Researcher: The target is an ATP-binding protein, or possibly one domain of it: MLTPYPHPYTAASACPVAPDPGTAGQAVLAEGLSCSMTLPASPRSAGIARQAVRAALHAYALDPLEPTAVQAASELLGSAWRMDPYGELYLSVRFRDDELRVIVYDAHPAHTHPRLAALCEARRRSTLRVFSALVRDHGGNWGLGPSREPGGGTRTWATLPHRPLAGRAKA

The starting design is a 70-residue minibinder: MVRFTLEGFRLILRHILRRADEKGLEDNPEARAAIAYVRELLAQDDETLERLLDEHSEEIVRILEFVENQ

Here is the predicted structure of the unmutated complex.
Amino acid sequence: MLTPYPHPYTAASACPVAPDPGTAGQAVLAEGLSCSMTLPASPRSAGIARQAVRAALHAYALDPLEPTAVQAASELLGSAWRMDPYGELYLSVRFRDDELRVIVYDAHPAHTHPRLAALCEARRRSTLRVFSALVRDHGGNWGLGPSREPGGGTRTWATLPHRPLAGRAKA
Amino acid sequence: MVRFTLEGFRLILRHILRRADEKGLEDNPEARAAIAYVRELLAQDDETLERLLDEHSEEIVRILEFVENQ
Repeated sequence: MLTPYPHPYTAASACPVAPDPGTAGQAVLAEGLSCSMTLPASPRSAGIARQAVRAALHAYALDPLEPTAVQAASELLGSAWRMDPYGELYLSVRFRDDELRVIVYDAHPAHTHPRLAALCEARRRSTLRVFSALVRDHGGNWGLGPSREPGGGTRTWATLPHRPLAGRAKA
Repeated sequence: MVRFTLEGFRLILRHILRRADEKGLEDNPEARAAIAYVRELLAQDDETLERLLDEHSEEIVRILEFVENQ
């Protein structure tokens, strides 16, 4: 007897307690989206992030957010890359309370000297004009400031309200 | 460096037109030329615009800055 029991994938197809996902409400399924990635400070990272964000939003039926969120994440990574071209960049995308949050962290220090801090902030804002326009057009908000993580750095973020799929589909 | 997606590019084009209208810039000759250019890009189909967006991206960012500073 070389294999006395069936292959695992055959048994898994018959799980008696598996819920039927059916056509459950999409807004309920969208809660809990949490996608995070660490990316090198590189031009390639924006392309990777765009594909990952697009896939995550589609998997959670948040497709209407895709055009704004994908471009916003790309712009945030490009801005962070310009400020910290040698480190790692962290992207977080979360959906909760009927809004999407897109956050990028970089290791560029929060300057304690007031003039240097002001110049640094101005430089960042100059790279975020497209990002700001996209977020505001979607009815969202954005900001930047020191990271709360150990080791410091800068956190730049957006919140994008969910738009209902009225007139497109029924759940 | 940061490449527009097609959808992101269309969103920015529409934003520029909305901001220009809010600020009444259709009466400004310099802004009128920029508005016409943006409208022409926005009128292109997806295949055509996808081929053009990299070439036009820097100019669109300049127009965004111009409109926002009016």

What is the site like?

Modeller: It is mostly helical. The binder's opening loop lies along target Gln71, while its first and third helices cover a nonpolar patch of Pro67, Val130, Ala133 and Leu134, flanked by Arg129 and Asp137. All structures and binding effects here are computed, not measured, and may be mistaken.

Researcher: What happens with binder methionine 1 to phenylalanine, leucine 11 to serine, isoleucine 12 to threonine and glutamate 65 to valine?

Modeller: That variant is predicted to bind more weakly. Binder Leu11 and Ile12 cover the nonpolar patch, which probably suits their polar replacements poorly. The binder shifts: Phe1 and Ser11 lack steady contacts, Thr12 meets target Met37, and Val65 trades a salt bridge to Arg129 for packing around Ala55.

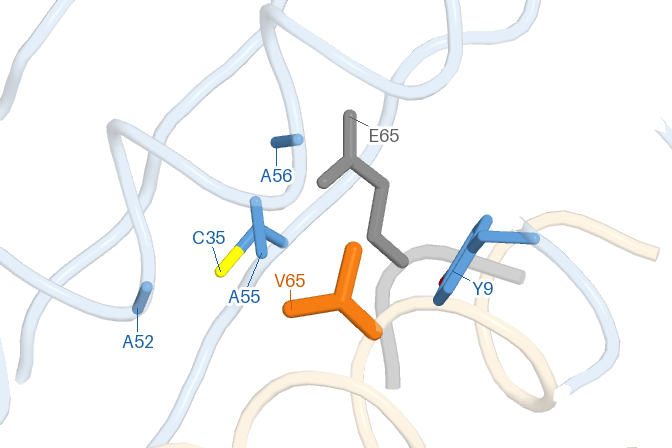
Glutamate 65 to valine, with the old binder overlaid on the new pose, shows the old side chain in gray, the new in orange, and target residues including Ala52, Ala55 and Ala56 in blue. In every panel, a dashed line is a polar contact in that particular model; the text goes by what most predictions agree on, which may be fewer bonds.

Researcher: And arginine 3 to tyrosine, serine 57 to alanine and glutamate 68 to glutamine?

Modeller: Predicted binding is much tighter, and this becomes the parent sequence. Binder Arg3 only grazes the target, whereas Tyr3 rests against Arg50 and makes a backbone hydrogen bond to Gln71. Replacing a positive charge beside an arginine plausibly helps, though no change is isolated. Gln68 brushes target Arg129 and Ala133; Ala57 makes no lasting contact.

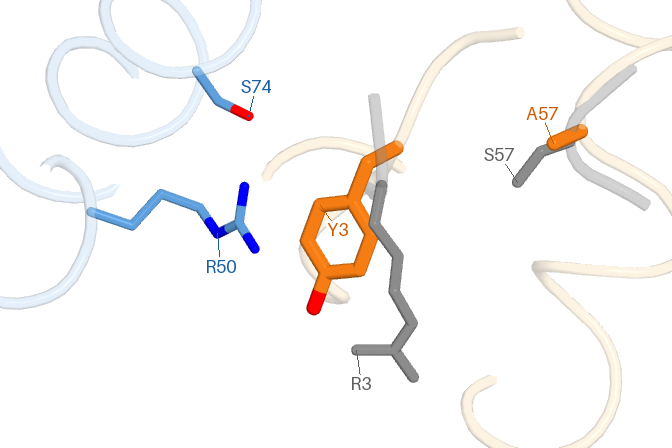
Arginine 3 to tyrosine and serine 57 to alanine are shown with target Arg50 and Ser74.

Researcher: Glutamate 7 to valine, arginine 18 to lysine and leucine 64 to glutamate?

Modeller: The variant is predicted to bind far more weakly, with no reliable placement. In the parent sequence, Glu7 touches target Pro67, Arg18 pairs with Asp137, and Leu64 contacts Arg129 and Val130. Burying a charge against Val130 may be costly.

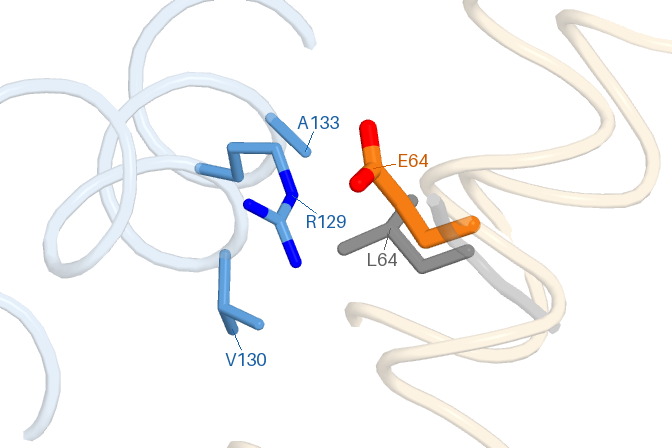
Leucine 64 to glutamate is shown with target Arg129, Val130 and Ala133.

Researcher: What about isoleucine 12 to leucine with alanine 34 to glycine?

Modeller: This pair is predicted to bind more tightly and is carried forward. Binder Leu12 keeps target Val130 but loses Leu134, and Gly34 stays off the interface. Elsewhere, Val2 gains packing on target Glu75, and Gln68 on Arg129, suggesting a subtle resettling.

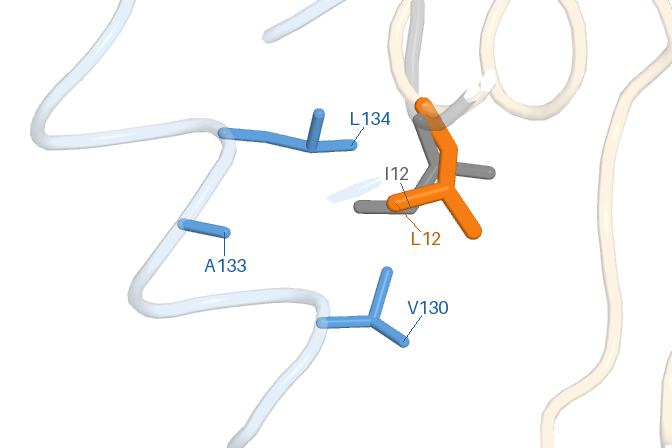
Isoleucine 12 to leucine appears beside target Val130, Ala133 and Leu134.

Researcher: Glutamate 65 to tyrosine and glutamine 68 to aspartate?

Modeller: Weaker binding is predicted. Binder Tyr65 hydrogen-bonds to the backbone of target Ser126 but gives up the Arg129 salt bridge. The shorter Asp68 loses glutamine's hydrogen bond and packing with that arginine, so the new bond apparently cannot compensate.

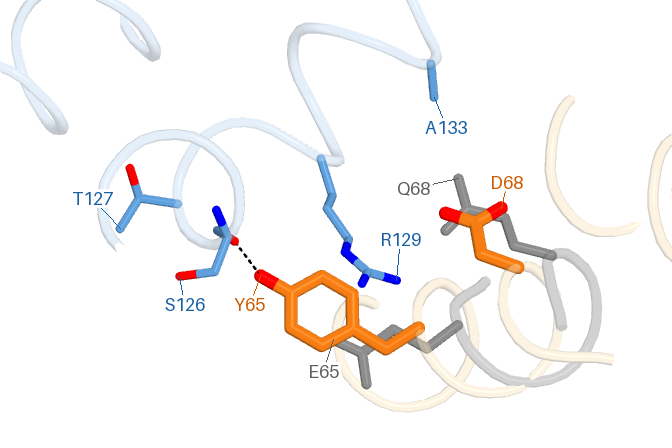
Glutamate 65 to tyrosine and glutamine 68 to aspartate are drawn with target Ser126, Arg129 and Ala133.

Researcher: Tyrosine 3 to tryptophan, arginine 18 to tyrosine, glutamate 22 to proline and glutamate 65 to aspartate?

Modeller: The prediction is for much weaker binding, and the pose is uncertain. The changes affect the binder's contacts with target Arg50, Asp137 and Arg129 at once. Glu22 makes no steady contact, but proline could disrupt its helix.

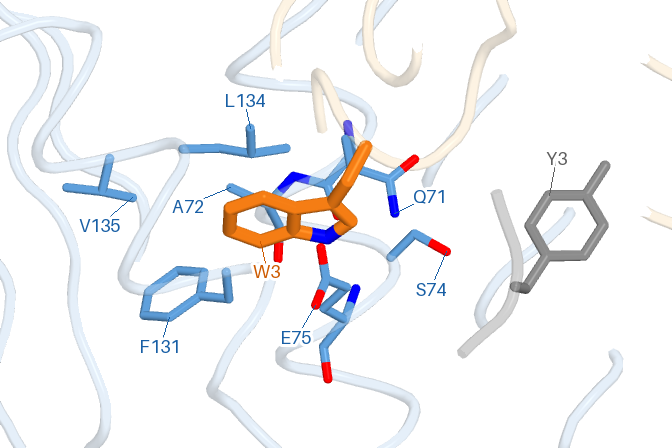
Tyrosine 3 to tryptophan, overlaid on the parent sequence's pose, is shown near target Gln71, Ser74 and Glu75.

Researcher: Leucine 11 to phenylalanine, leucine 12 to methionine, arginine 18 to asparagine and glutamate 22 to asparagine?

Modeller: These are predicted to bind far more weakly, without a dependable pose. Neutral asparagine cannot form the salt bridge to target Asp137, and phenylalanine may crowd Leu11's place against Pro67, Thr68 and Leu134.

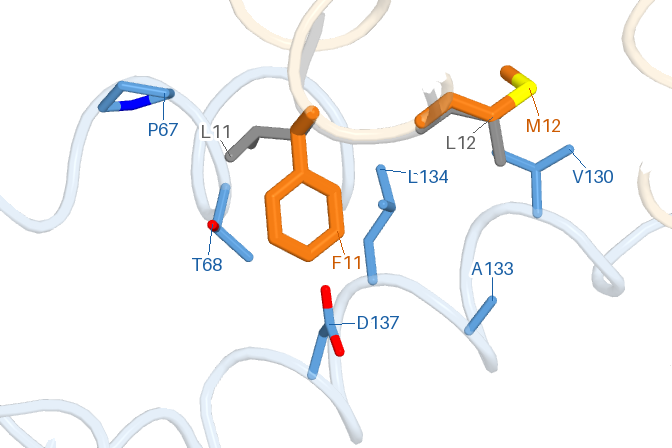
Leucine 11 to phenylalanine and leucine 12 to methionine, overlaid on the parent sequence's pose, appear with target Pro67, Thr68, Val130 and Leu134.

Researcher: Valine 2 to isoleucine, leucine 12 to methionine and arginine 18 to lysine?

Modeller: Binding is predicted to be much weaker, with no trustworthy placement. These conservative changes alter the residues facing target Glu75, Val130 and Asp137. Lysine keeps the charge but may lack arginine's hydrogen-bonding geometry; the contacts cannot settle the cause.

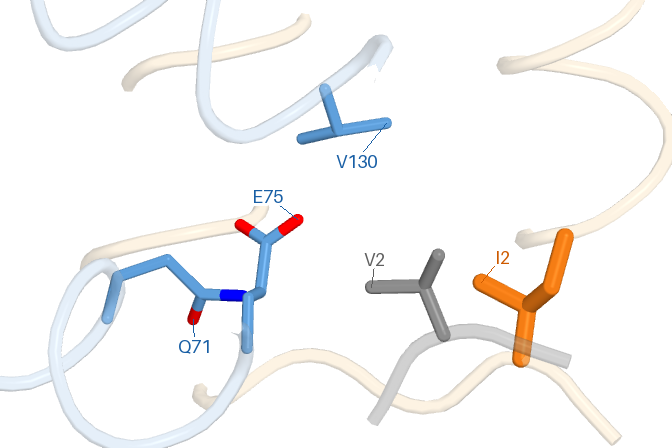
Valine 2 to isoleucine, overlaid on the parent sequence's pose, is drawn with target Gln71, Glu75 and Val130.

Researcher: Leucine 11 to tyrosine, leucine 64 to phenylalanine and glutamate 65 to aspartate?

Modeller: Far weaker binding is expected, and the arrangement is unresolved. Both binder leucines lie on the nonpolar patch, where rings may not fit, while aspartate has less reach toward target Arg129.

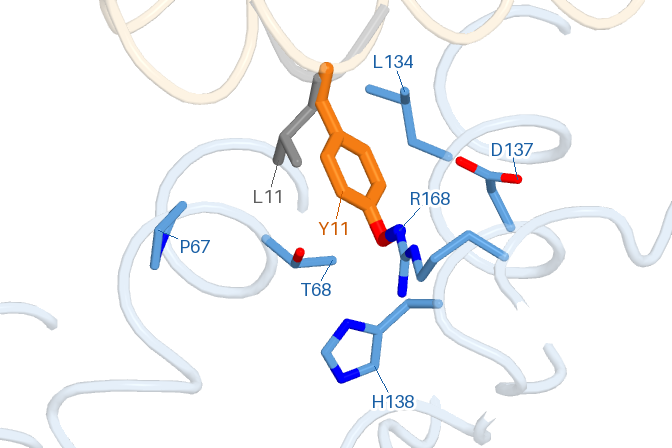
Leucine 11 to tyrosine is shown with target Pro67, Thr68, Leu134 and Asp137.

Researcher: Tyrosine 3 to phenylalanine, phenylalanine 4 to tyrosine, leucine 64 to tyrosine and glutamine 68 to arginine?

Modeller: This variant is predicted to bind much more weakly and finds no clear position. Binder Phe4 and Leu64 both contact target Val130, which may disfavor added hydroxyls. Arg68 would also put a positive charge where glutamine hydrogen-bonds to Arg129.

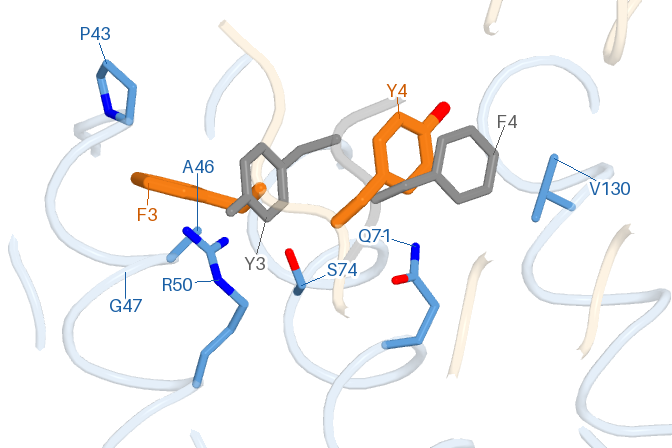
Tyrosine 3 to phenylalanine and phenylalanine 4 to tyrosine, overlaid on the parent sequence's pose, appear with target Arg50, Gln71 and Val130.

Researcher: Leucine 64 to methionine with glutamate 65 to lysine?

Modeller: The pair is predicted to bind far more weakly. Binder Met64 keeps target Val130 and adds Arg129, but Lys65 loses the salt bridge and Gln68 its packing on Arg129. Reversing the charge is the likelier problem.

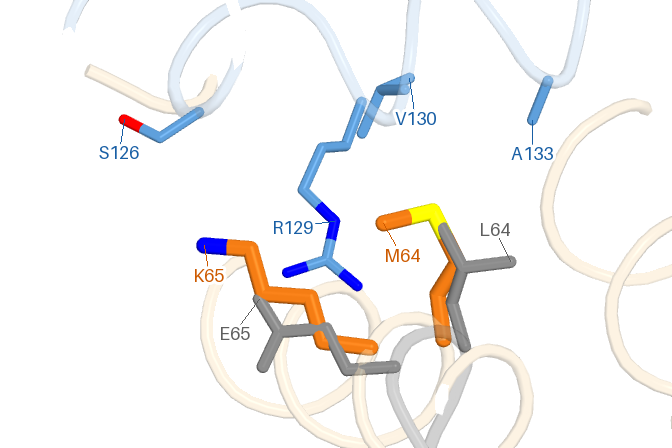
Leucine 64 to methionine and glutamate 65 to lysine are shown with target Arg129, Val130 and Ala133.

Researcher: Valine 2 to glutamine, tyrosine 3 to histidine and threonine 5 to phenylalanine?

Modeller: Predicted binding is much weaker, and the placement is unreliable. Binder Thr5 hydrogen-bonds to target Gln71 through both backbone and side chain, and phenylalanine cannot supply the latter. The neighboring changes may also disturb packing on Glu75 and Arg50.

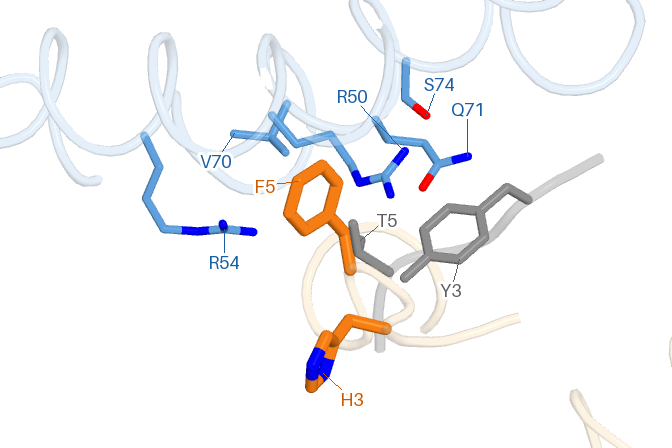
Threonine 5 to phenylalanine and tyrosine 3 to histidine, overlaid on the parent sequence's pose, are drawn with target Arg50, Arg54 and Gln71.

Researcher: Leucine 11 to valine and arginine 18 to valine?

Modeller: Together they are predicted to bind far more weakly, leaving the pose in doubt. Binder Val11 may fall short of target Pro67 and Thr68, and Val18 has no charge to offer Asp137.

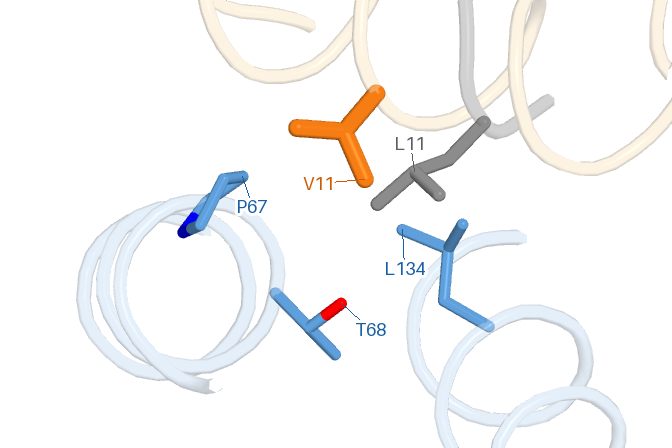
Leucine 11 to valine appears with target Pro67, Thr68 and Leu134.

Researcher: Arginine 18 to glutamate and glutamate 65 to lysine?

Modeller: Much weaker binding is predicted. Salt bridges give way to like-charge encounters: binder Glu18 near target Asp137, and Lys65 near Arg129. Binder Arg19 pairs with Asp137 instead, apparently without offsetting the repulsion.

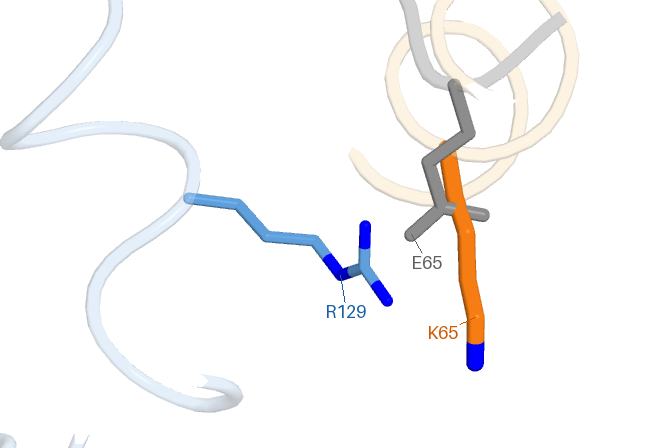
Glutamate 65 to lysine is shown beside target Arg129.

Researcher: Phenylalanine 4 to tyrosine, glutamate 7 to proline and leucine 11 to glutamine?

Modeller: The variant is predicted to bind much more weakly, with no convincing pose. Polar groups arrive where binder Phe4 and Leu11 cover target Val130 and Pro67, and proline may alter the start of the first helix.

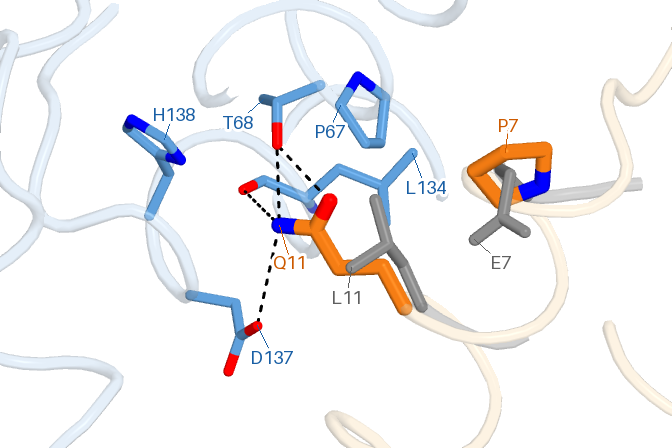
Leucine 11 to glutamine and glutamate 7 to proline are drawn with target Pro67, Thr68 and Leu134.

Researcher: Glutamate 7 to isoleucine, leucine 12 to isoleucine and leucine 64 to isoleucine?

Modeller: Binding is predicted to be far weaker. Binder Ile7 keeps target Pro67 and Ile12 regains Leu134, but Ile64 only skims Val130. Leu11 loses target Thr68, and Gln68 its packing on Arg129. Side-chain shape seems to matter as well as hydrophobicity.

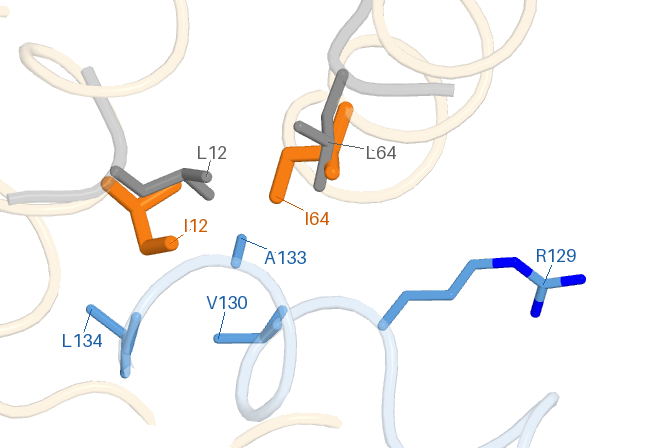
Leucine 12 to isoleucine and leucine 64 to isoleucine appear with target Arg129, Val130 and Leu134.

Researcher: Arginine 19 to glutamate, tyrosine 37 to lysine, glutamate 65 to alanine and asparagine 69 to aspartate?

Modeller: This variant is predicted to bind more tightly and becomes the parent sequence. Binder Ala65 still touches target Arg129, while the salt bridge passes to position 69, previously without steady contact. Phe4 gains target Gln71 and Leu64 gains Ala133, though Leu11 loses Leu134 and Arg18 nears the like-charged Arg168. Glu19 and Lys37 make no lasting contacts. The relocated bridge may help, but is not tested alone.

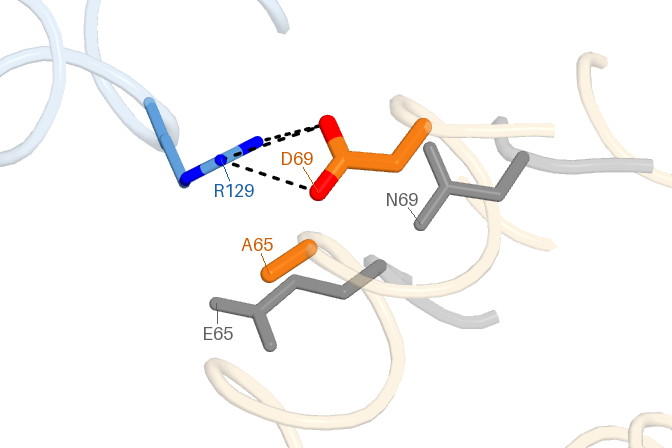
Glutamate 65 to alanine and asparagine 69 to aspartate are shown with target Arg129.

Researcher: Which design is best overall?

Modeller: That last variant, predicted to bind much more tightly than the start, with a confidently modelled interface: MVYFTLEGFRLLLRHILREADEKGLEDNPEARAGIAKVRELLAQDDETLERLLDEHAEEIVRILAFVQDQ

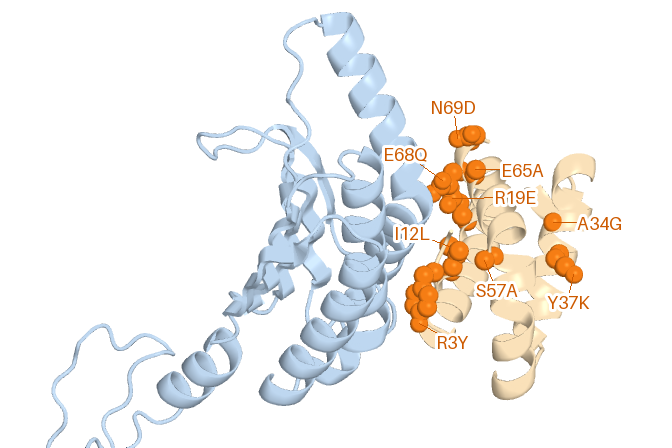
The final complex shows the target in pale blue, the binder in pale orange, and side chains differing from the start as orange spheres.

Researcher: What does this target want from a binder?

Modeller: The predictions favor binder Tyr3 against target Arg50, Thr5 hydrogen-bonding to Gln71, and Phe4 with leucines 11, 12 and 64 covering the surface around Pro67 and Val130. Binder Glu7 and His15 add packing on Pro67 and Ala133. At the edges, they favor Arg18 opposite target Asp137, and Gln68 plus an acidic partner, here Asp69, for Arg129.

They disfavor like charges facing Asp137 or Arg129, and polar, aromatic or beta-branched replacements for binder Leu11 and Leu64. Because every variant combines changes, these preferences for individual positions remain inferences.